The target is YoeB, a bacterial toxin that cleaves mRNA. The site is an exposed strand near its N-terminus, together with the faces of two neighboring helices.

Target sequence: MKVVFTEQAWADYVYWSETDRRMIKRINRLIEESKRDPFAGIGKPEPLRGDLSGYWSRRIDEEHRLVYRARGDELIVVQARYHY

Starting minibinder, 76 residues: MEIDYDEVEELLKEYSKKYGLPNYMLFYAEGSPGVAVEIKTDDEDKVDKFVEDLDKALKERFGIDLLVIAEPEEDE

A model of the two together, with the target as the first chain:
Amino acid sequence: MKVVFTEQAWADYVYWSETDRRMIKRINRLIEESKRDPFAGIGKPEPLRGDLSGYWSRRIDEEHRLVYRARGDELIVVQARYHY
Amino acid sequence: MEIDYDEVEELLKEYSKKYGLPNYMLFYAEGSPGVAVEIKTDDEDKVDKFVEDLDKALKERFGIDLLVIAEPEEDE
């Protein structure tokens, strides 16, 4: 399964790579878990509703969420900073 | 312009094997000329060589930038 960042998710990831190594480590772990099972595992994965229906969220910490969608053989990450 | 992810992945596998850095994870960036690679290793010299060669190859073939995140290997 390939991991693909949208422009927003890439900007979030680059931000963390420049500011907080512990956040990058957490995010990489969440992505690794999501590749193995998009719907279960660490970070309390949950399905989103409304305009984000079809997407899932995992907790990075109290303030930040990893938002993603599994589609075919791709894991599409759309956000890795802030709450949606 | 769409990046050929299969070709990028094959290049990464080749360089991973060449420099002995098998513990990595590749991330692609949609709509932006970049890829990221997390490498877990205790050997910084291998990482330096890997980064230098791969960055050059990615720029020449695809016009993309490389972001490398190196982490120590975890105890198992």

At the start, the binder's first strand pairs with the target's through backbone hydrogen bonds to target Val3 and Phe5, and its sheet lies against target Trp10, Tyr13, Ile24 and Asn28. All structures and outcomes here are a computational model's view of the interface, not laboratory measurements. Each mutant is compared with the parent, meaning the best design so far.

E74A leaves predicted affinity about unchanged. The binder's loop residue Glu74 only grazes target Lys25, and alanine makes no lasting contact, so there seems to be little to lose. The parent stays.

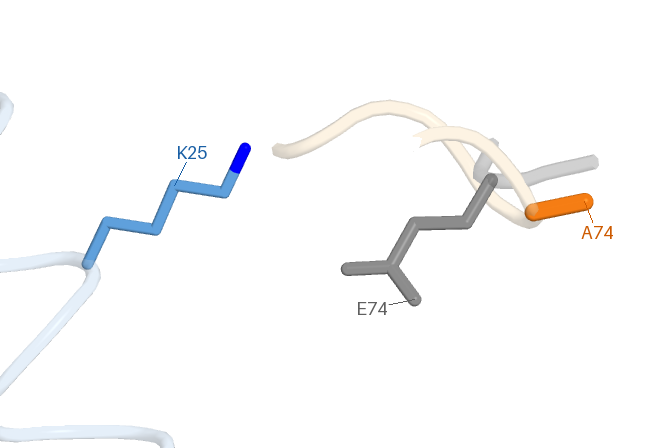
E74A near target Lys25, with the old side chain gray, the new one orange and target residues blue. Only one of the repeated predictions is pictured each time, with dashes for its possible hydrogen bonds; only those that persist from model to model count as bonds in the text.

F27D with I69H is predicted to bind much more weakly. In the parent, binder Phe27 sits among target Val3, Phe5, Tyr13, Asn28 and Ile31, and binder Ile69 meets target Ile24. The mutant cannot be placed reliably. Burying a carboxylate in that largely nonpolar patch is a plausible cause, though the histidine may contribute.

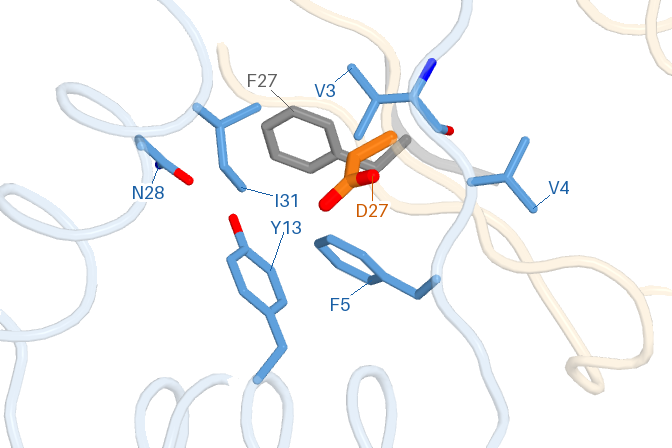
F27D overlaid on the parent's pose, with target Val3, Phe5, Tyr13 and Ile31.

E71H decreases predicted affinity. Glu71, on the binder's third strand, forms a salt bridge with target Arg21, which a mostly neutral histidine would probably not match. The mutant's pose is too uncertain to confirm this.

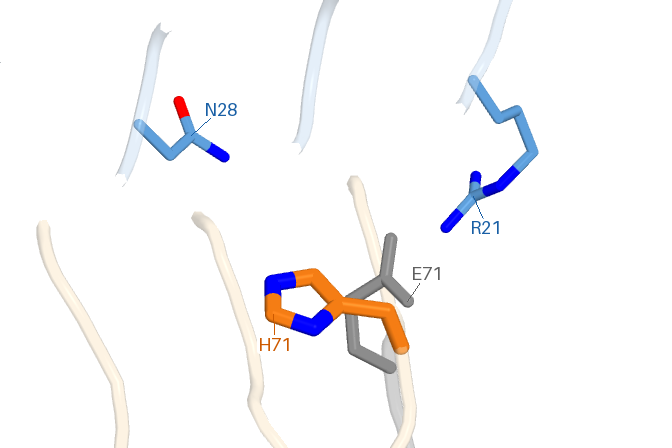
E71H with target Arg21 and Asn28.

The mutant combining V35F and L67F scores far below the parent. Binder Val35 brushes target Trp10, while binder Leu67 rests against target Trp10 and Tyr13. No dependable pose emerges, and the added rings may crowd a surface that is already aromatic.

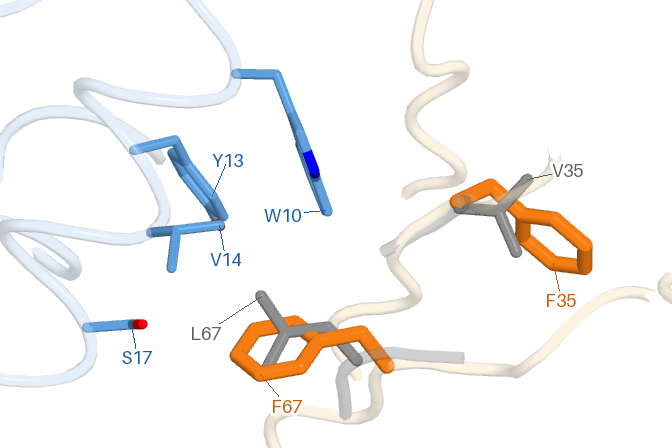
V35F and L67F with target Trp10, Tyr13, Val14 and Ser17.

With M25L, predicted affinity decreases sharply. Met25, on the binder's first strand, lies against target Asn28 and Glu32, and the leucine mutant has no clear placement. Both side chains are nonpolar, so methionine's reach and unbranched shape may be what counts.

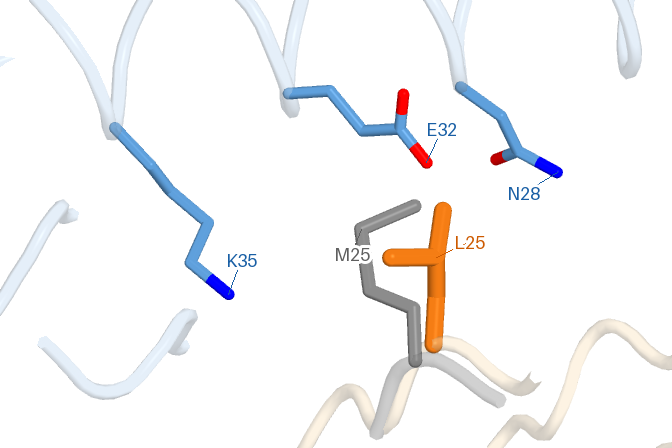
M25L with target Asn28, Glu32 and Lys35.

F27K with A29N is predicted to bind far worse. A charge replaces the binder's ring beside target Phe5, and a larger, polar side chain replaces the binder's alanine against target Trp10. Either could spoil close nonpolar packing, and the resulting pose is uncertain.

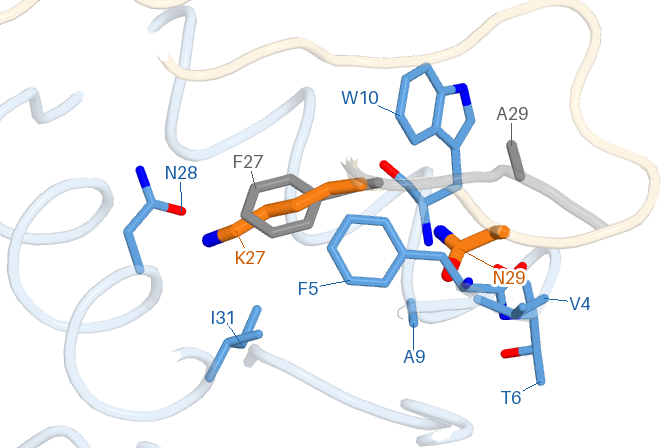
F27K and A29N overlaid on the parent's pose, with target Phe5, Trp10, Asn28 and Ile31.

Together, L26I and Y28I greatly decrease predicted affinity. Binder Leu26 hardly meets target Val3, but binder Tyr28 covers target Lys2 and Val4 while its backbone pairs the strands. Isoleucine generally suits strands, so loss of the broad ring is a possible cause, although there is no trustworthy pose to check.

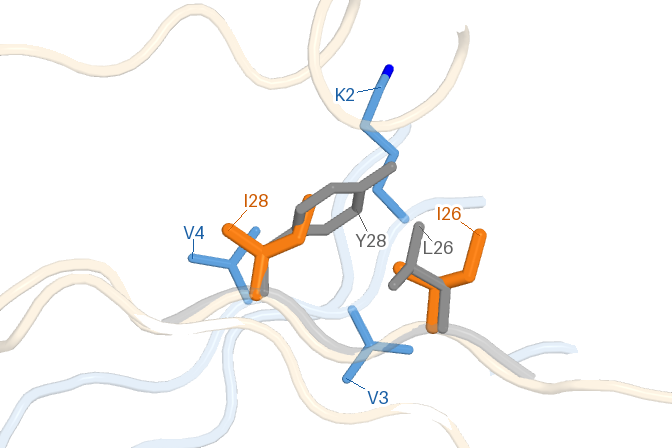
L26I and Y28I with target Lys2, Val3 and Val4.

D55K scores below the parent. This position on the binder's second helix has no lasting target contact with either side chain. Binder Glu38 comes near the like-charged target Glu32, but the contacts offer no direct explanation.

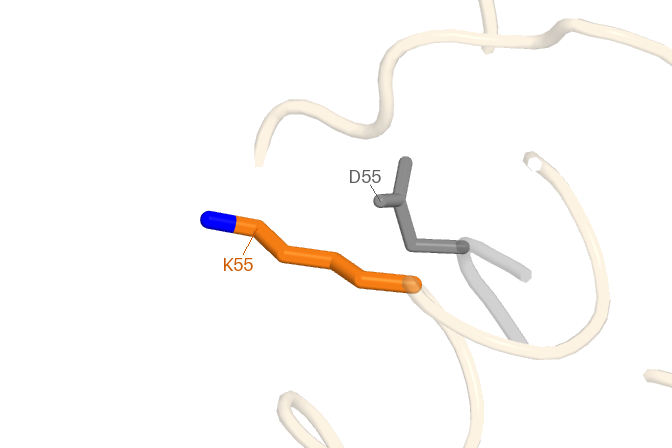
D55K, with no target residue near enough to draw.

S32V is predicted to bind more tightly. Ser32, in a binder loop, only skims target Trp10, whereas valine packs against both target Glu7 and Trp10. A compact nonpolar group probably covers the indole better than a hydroxyl does. This mutant becomes the parent.

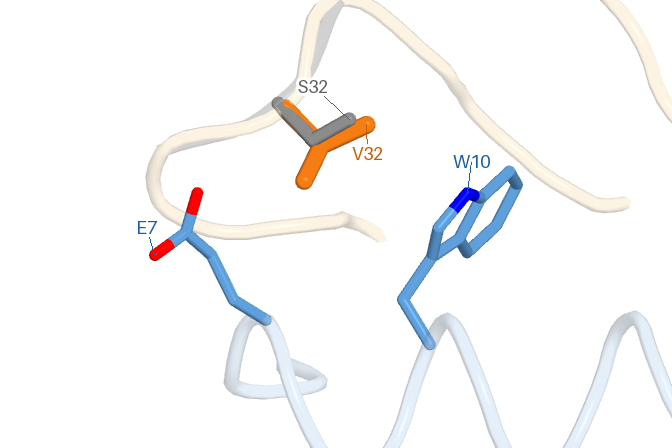
S32V with target Glu7 and Trp10.

F27L with A29S is predicted to bind much more weakly. Binder Leu27 keeps target Val3, Phe5 and Tyr13 but no longer reaches Asn28 or Ile31, and binder Glu71 loses its salt bridge. Binder Ser29 still meets target Trp10, though it brings a hydroxyl to the ring. Leucine's shape or serine's polarity could be responsible.

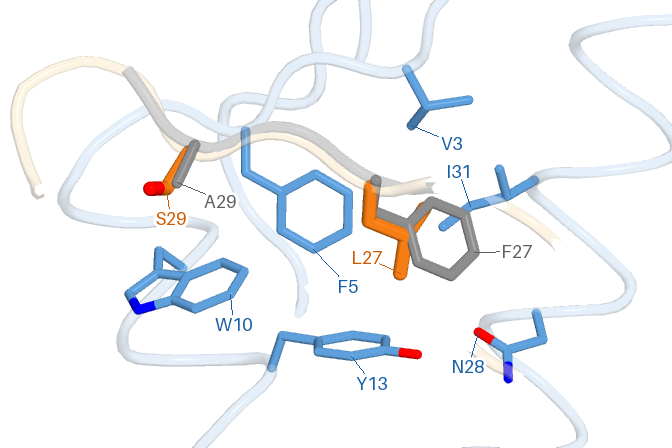
F27L and A29S with target Val3, Phe5, Trp10 and Tyr13.

M25L, now made in the parent carrying Val32, again scores far below it. Here binder Met25 rests on target Glu32, and leucine once more leaves the pose unresolved. The added loop packing does not appear to compensate.

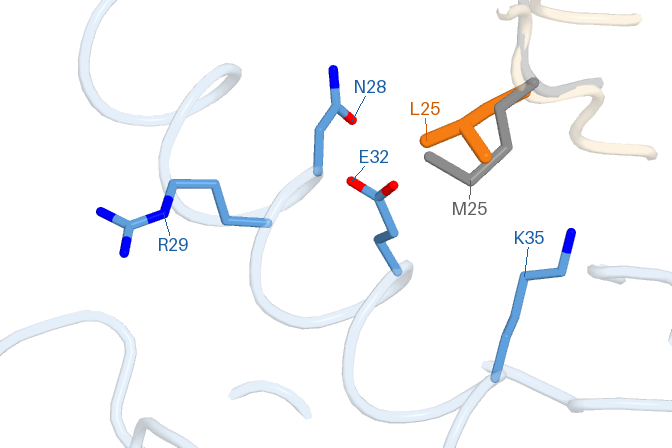
M25L with target Asn28, Arg29, Glu32 and Lys35.

Pairing M25V with V35I decreases predicted affinity steeply. Binder Val25 scarcely reaches target Glu32, and binder Ile35 stays as marginal to target Trp10 as valine was. Binder Glu38 also nears target Glu32. The result fits a need for length at position 25, without isolating that replacement.

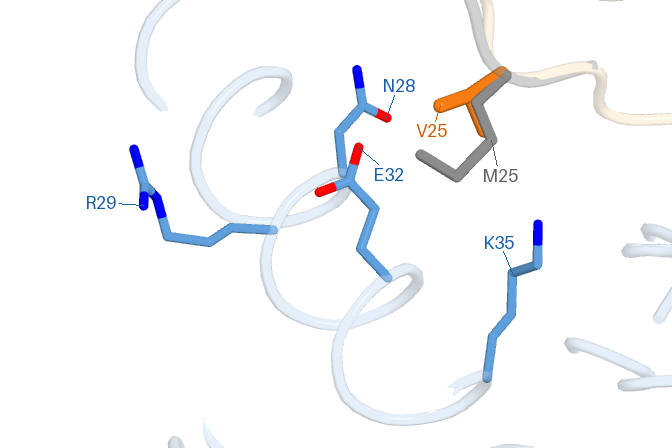
M25V with target Asn28, Arg29, Glu32 and Lys35.

F27M increases predicted affinity and is carried forward. Binder Met27 holds target Val3, Phe5 and Tyr13 and gives up Asn28 and Ile31, which binder Met25 now takes over. The flexible methionines may share this patch more comfortably. The gain comes even though binder Tyr28 leaves target Val4, binder Glu71 loses its salt bridge and binder Glu38 approaches target Glu32. Leucine at position 27 touches the same target residues as methionine, so contacts alone do not explain why the two mutants differ.

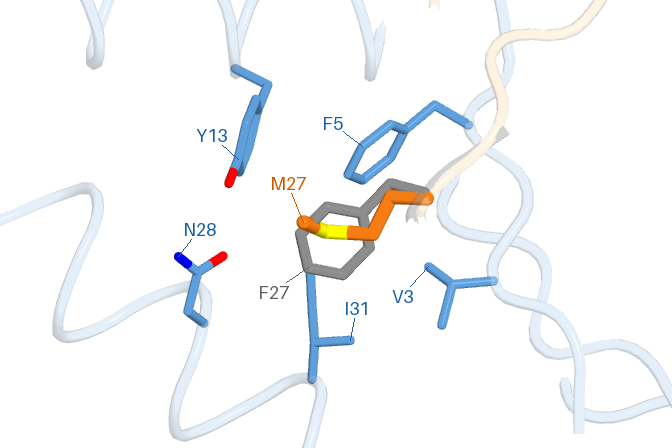
F27M with target Val3, Phe5, Tyr13, Asn28 and Ile31.

V32W with K40E is predicted to bind worse. Binder Trp32 retains target Trp10 but loses Glu7. On the binder's second strand, reversing the charge of Lys40 removes a salt bridge to target Glu32, and binder Glu38 loses its hydrogen bond to target Asn28. New packing elsewhere seems not to make up for this, and either replacement may be at fault.

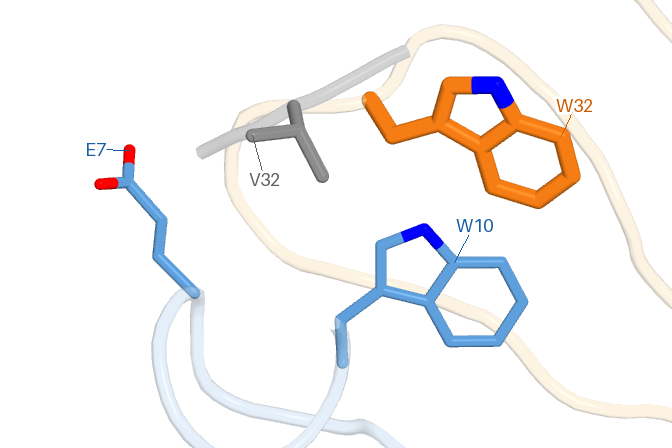
V32W with target Glu7 and Trp10.

The mutant with E30M and V35K scores far below the parent. Binder Glu30 lies against target Val4 and makes a backbone hydrogen bond to target Phe5, while binder Val35 sits at the fringe of target Trp10. The mutant has no reliable pose. A disturbed end to the strand pairing and a charge near the indole are both possible causes.

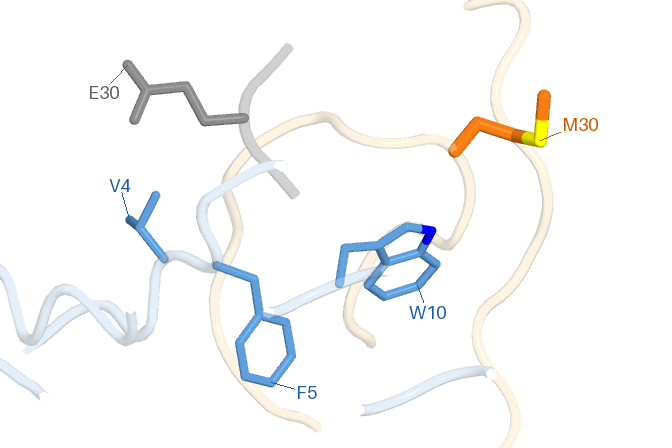
E30M overlaid on the parent's pose, with target Val4, Phe5 and Trp10.

L26I with Y28F is predicted to bind better, and both replacements pass into the parent. Binder Phe28 keeps the strand pairing and target Lys2 and regains target Val4, while binder Ile26 remains peripheral. On the binder's first helix, Tyr5 now packs against target Lys2 and Val4, and Glu9 against that same lysine. The contrast with L26I plus Y28I suggests that the ring matters, although the parents differ.

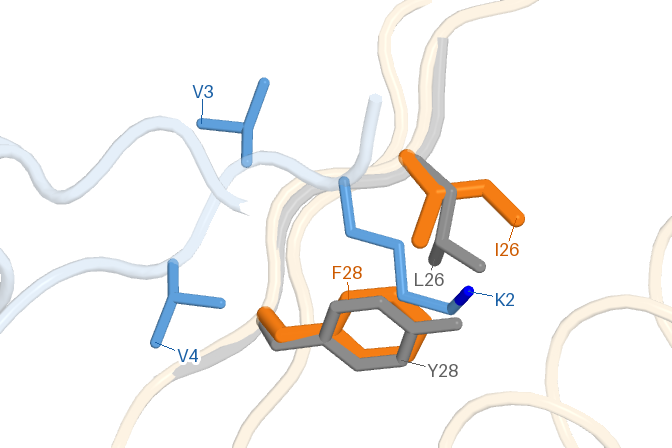
L26I and Y28F with target Lys2, Val3 and Val4.

With Y5R and F62Y, predicted affinity decreases. Binder Arg5 keeps target Lys2 and Val4 and adds a salt bridge to target Glu74, but binder Phe28 slips off Val4. Binder position 62 has no steady target contact in either form. Lost packing may outweigh the new charge pair, or Tyr62 may affect the binder's own fold.

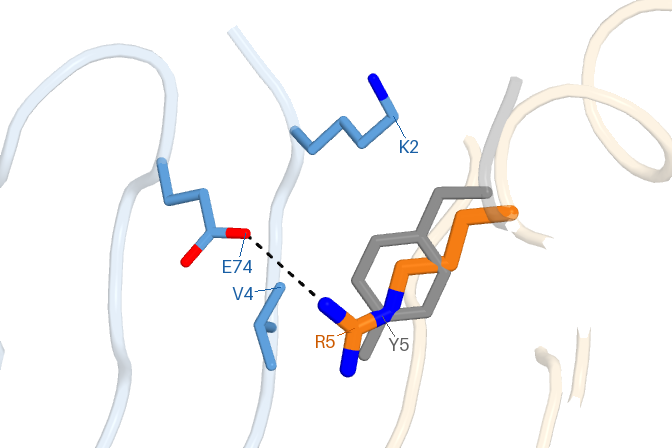
Y5R with target Lys2, Val4 and Glu74.

I69F is predicted to bind more weakly. Binder Ile69 meets only target Ile24, while phenylalanine also reaches target Tyr13, Ser17 and Arg21. Neighboring binder Leu67, however, loses Tyr13 and Ser17. The ring appears to gain its contacts by displacing a side chain that fits better.

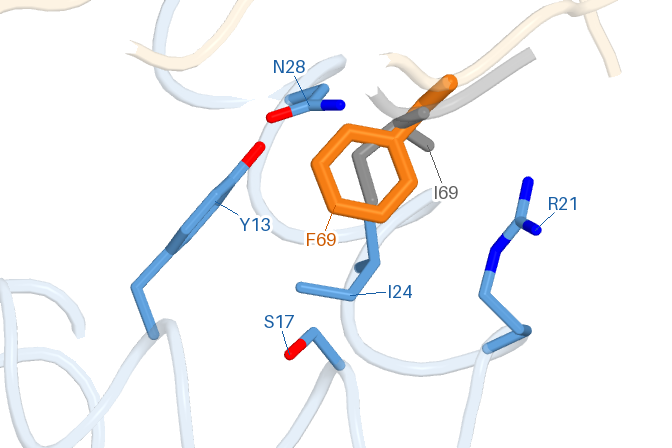
I69F with target Tyr13, Ser17, Arg21 and Ile24.

The best design carries L26I, F27M, Y28F and S32V. It is predicted to bind far more tightly than the starting design, and its interface is modelled with confidence.

Final sequence: MEIDYDEVEELLKEYSKKYGLPNYMIMFAEGVPGVAVEIKTDDEDKVDKFVEDLDKALKERFGIDLLVIAEPEEDE

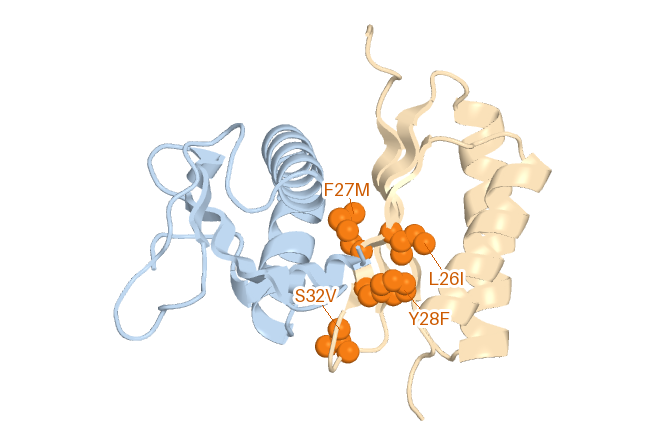
The final complex, with the target pale blue, the binder pale orange and side chains that differ from the start as orange spheres.

The predictions favor a binder that pairs with target Val3 and Phe5 through the backbone of positions 28 and 30, with closely fitted nonpolar side chains alongside. Flexible methionines suit binder positions 25 and 27, an aromatic ring at 28 covers target Lys2 and Val4, and a compact valine suits 32 beside target Trp10. Binder Ala29, Ala36, Leu67 and Ile69 complete the packing against the helices. Around this core, the best model pairs binder Asp6 and Glu9 with target Lys2, binder Glu38 with target Asn28 and Arg29, binder Lys40 with target Glu32, and binder Glu71 with target Arg21.

Single replacements in the binder argue against branched side chains at 25, phenylalanine at 69, histidine at 71 and, for unclear reasons, lysine at 55. Paired replacements argue less firmly against charge at 27, polarity at 29, charge reversal at 40 and bulky rings around target Trp10. An added contact is worth checking against what its neighbors lose, since the predictions here appear to reward fit more than size.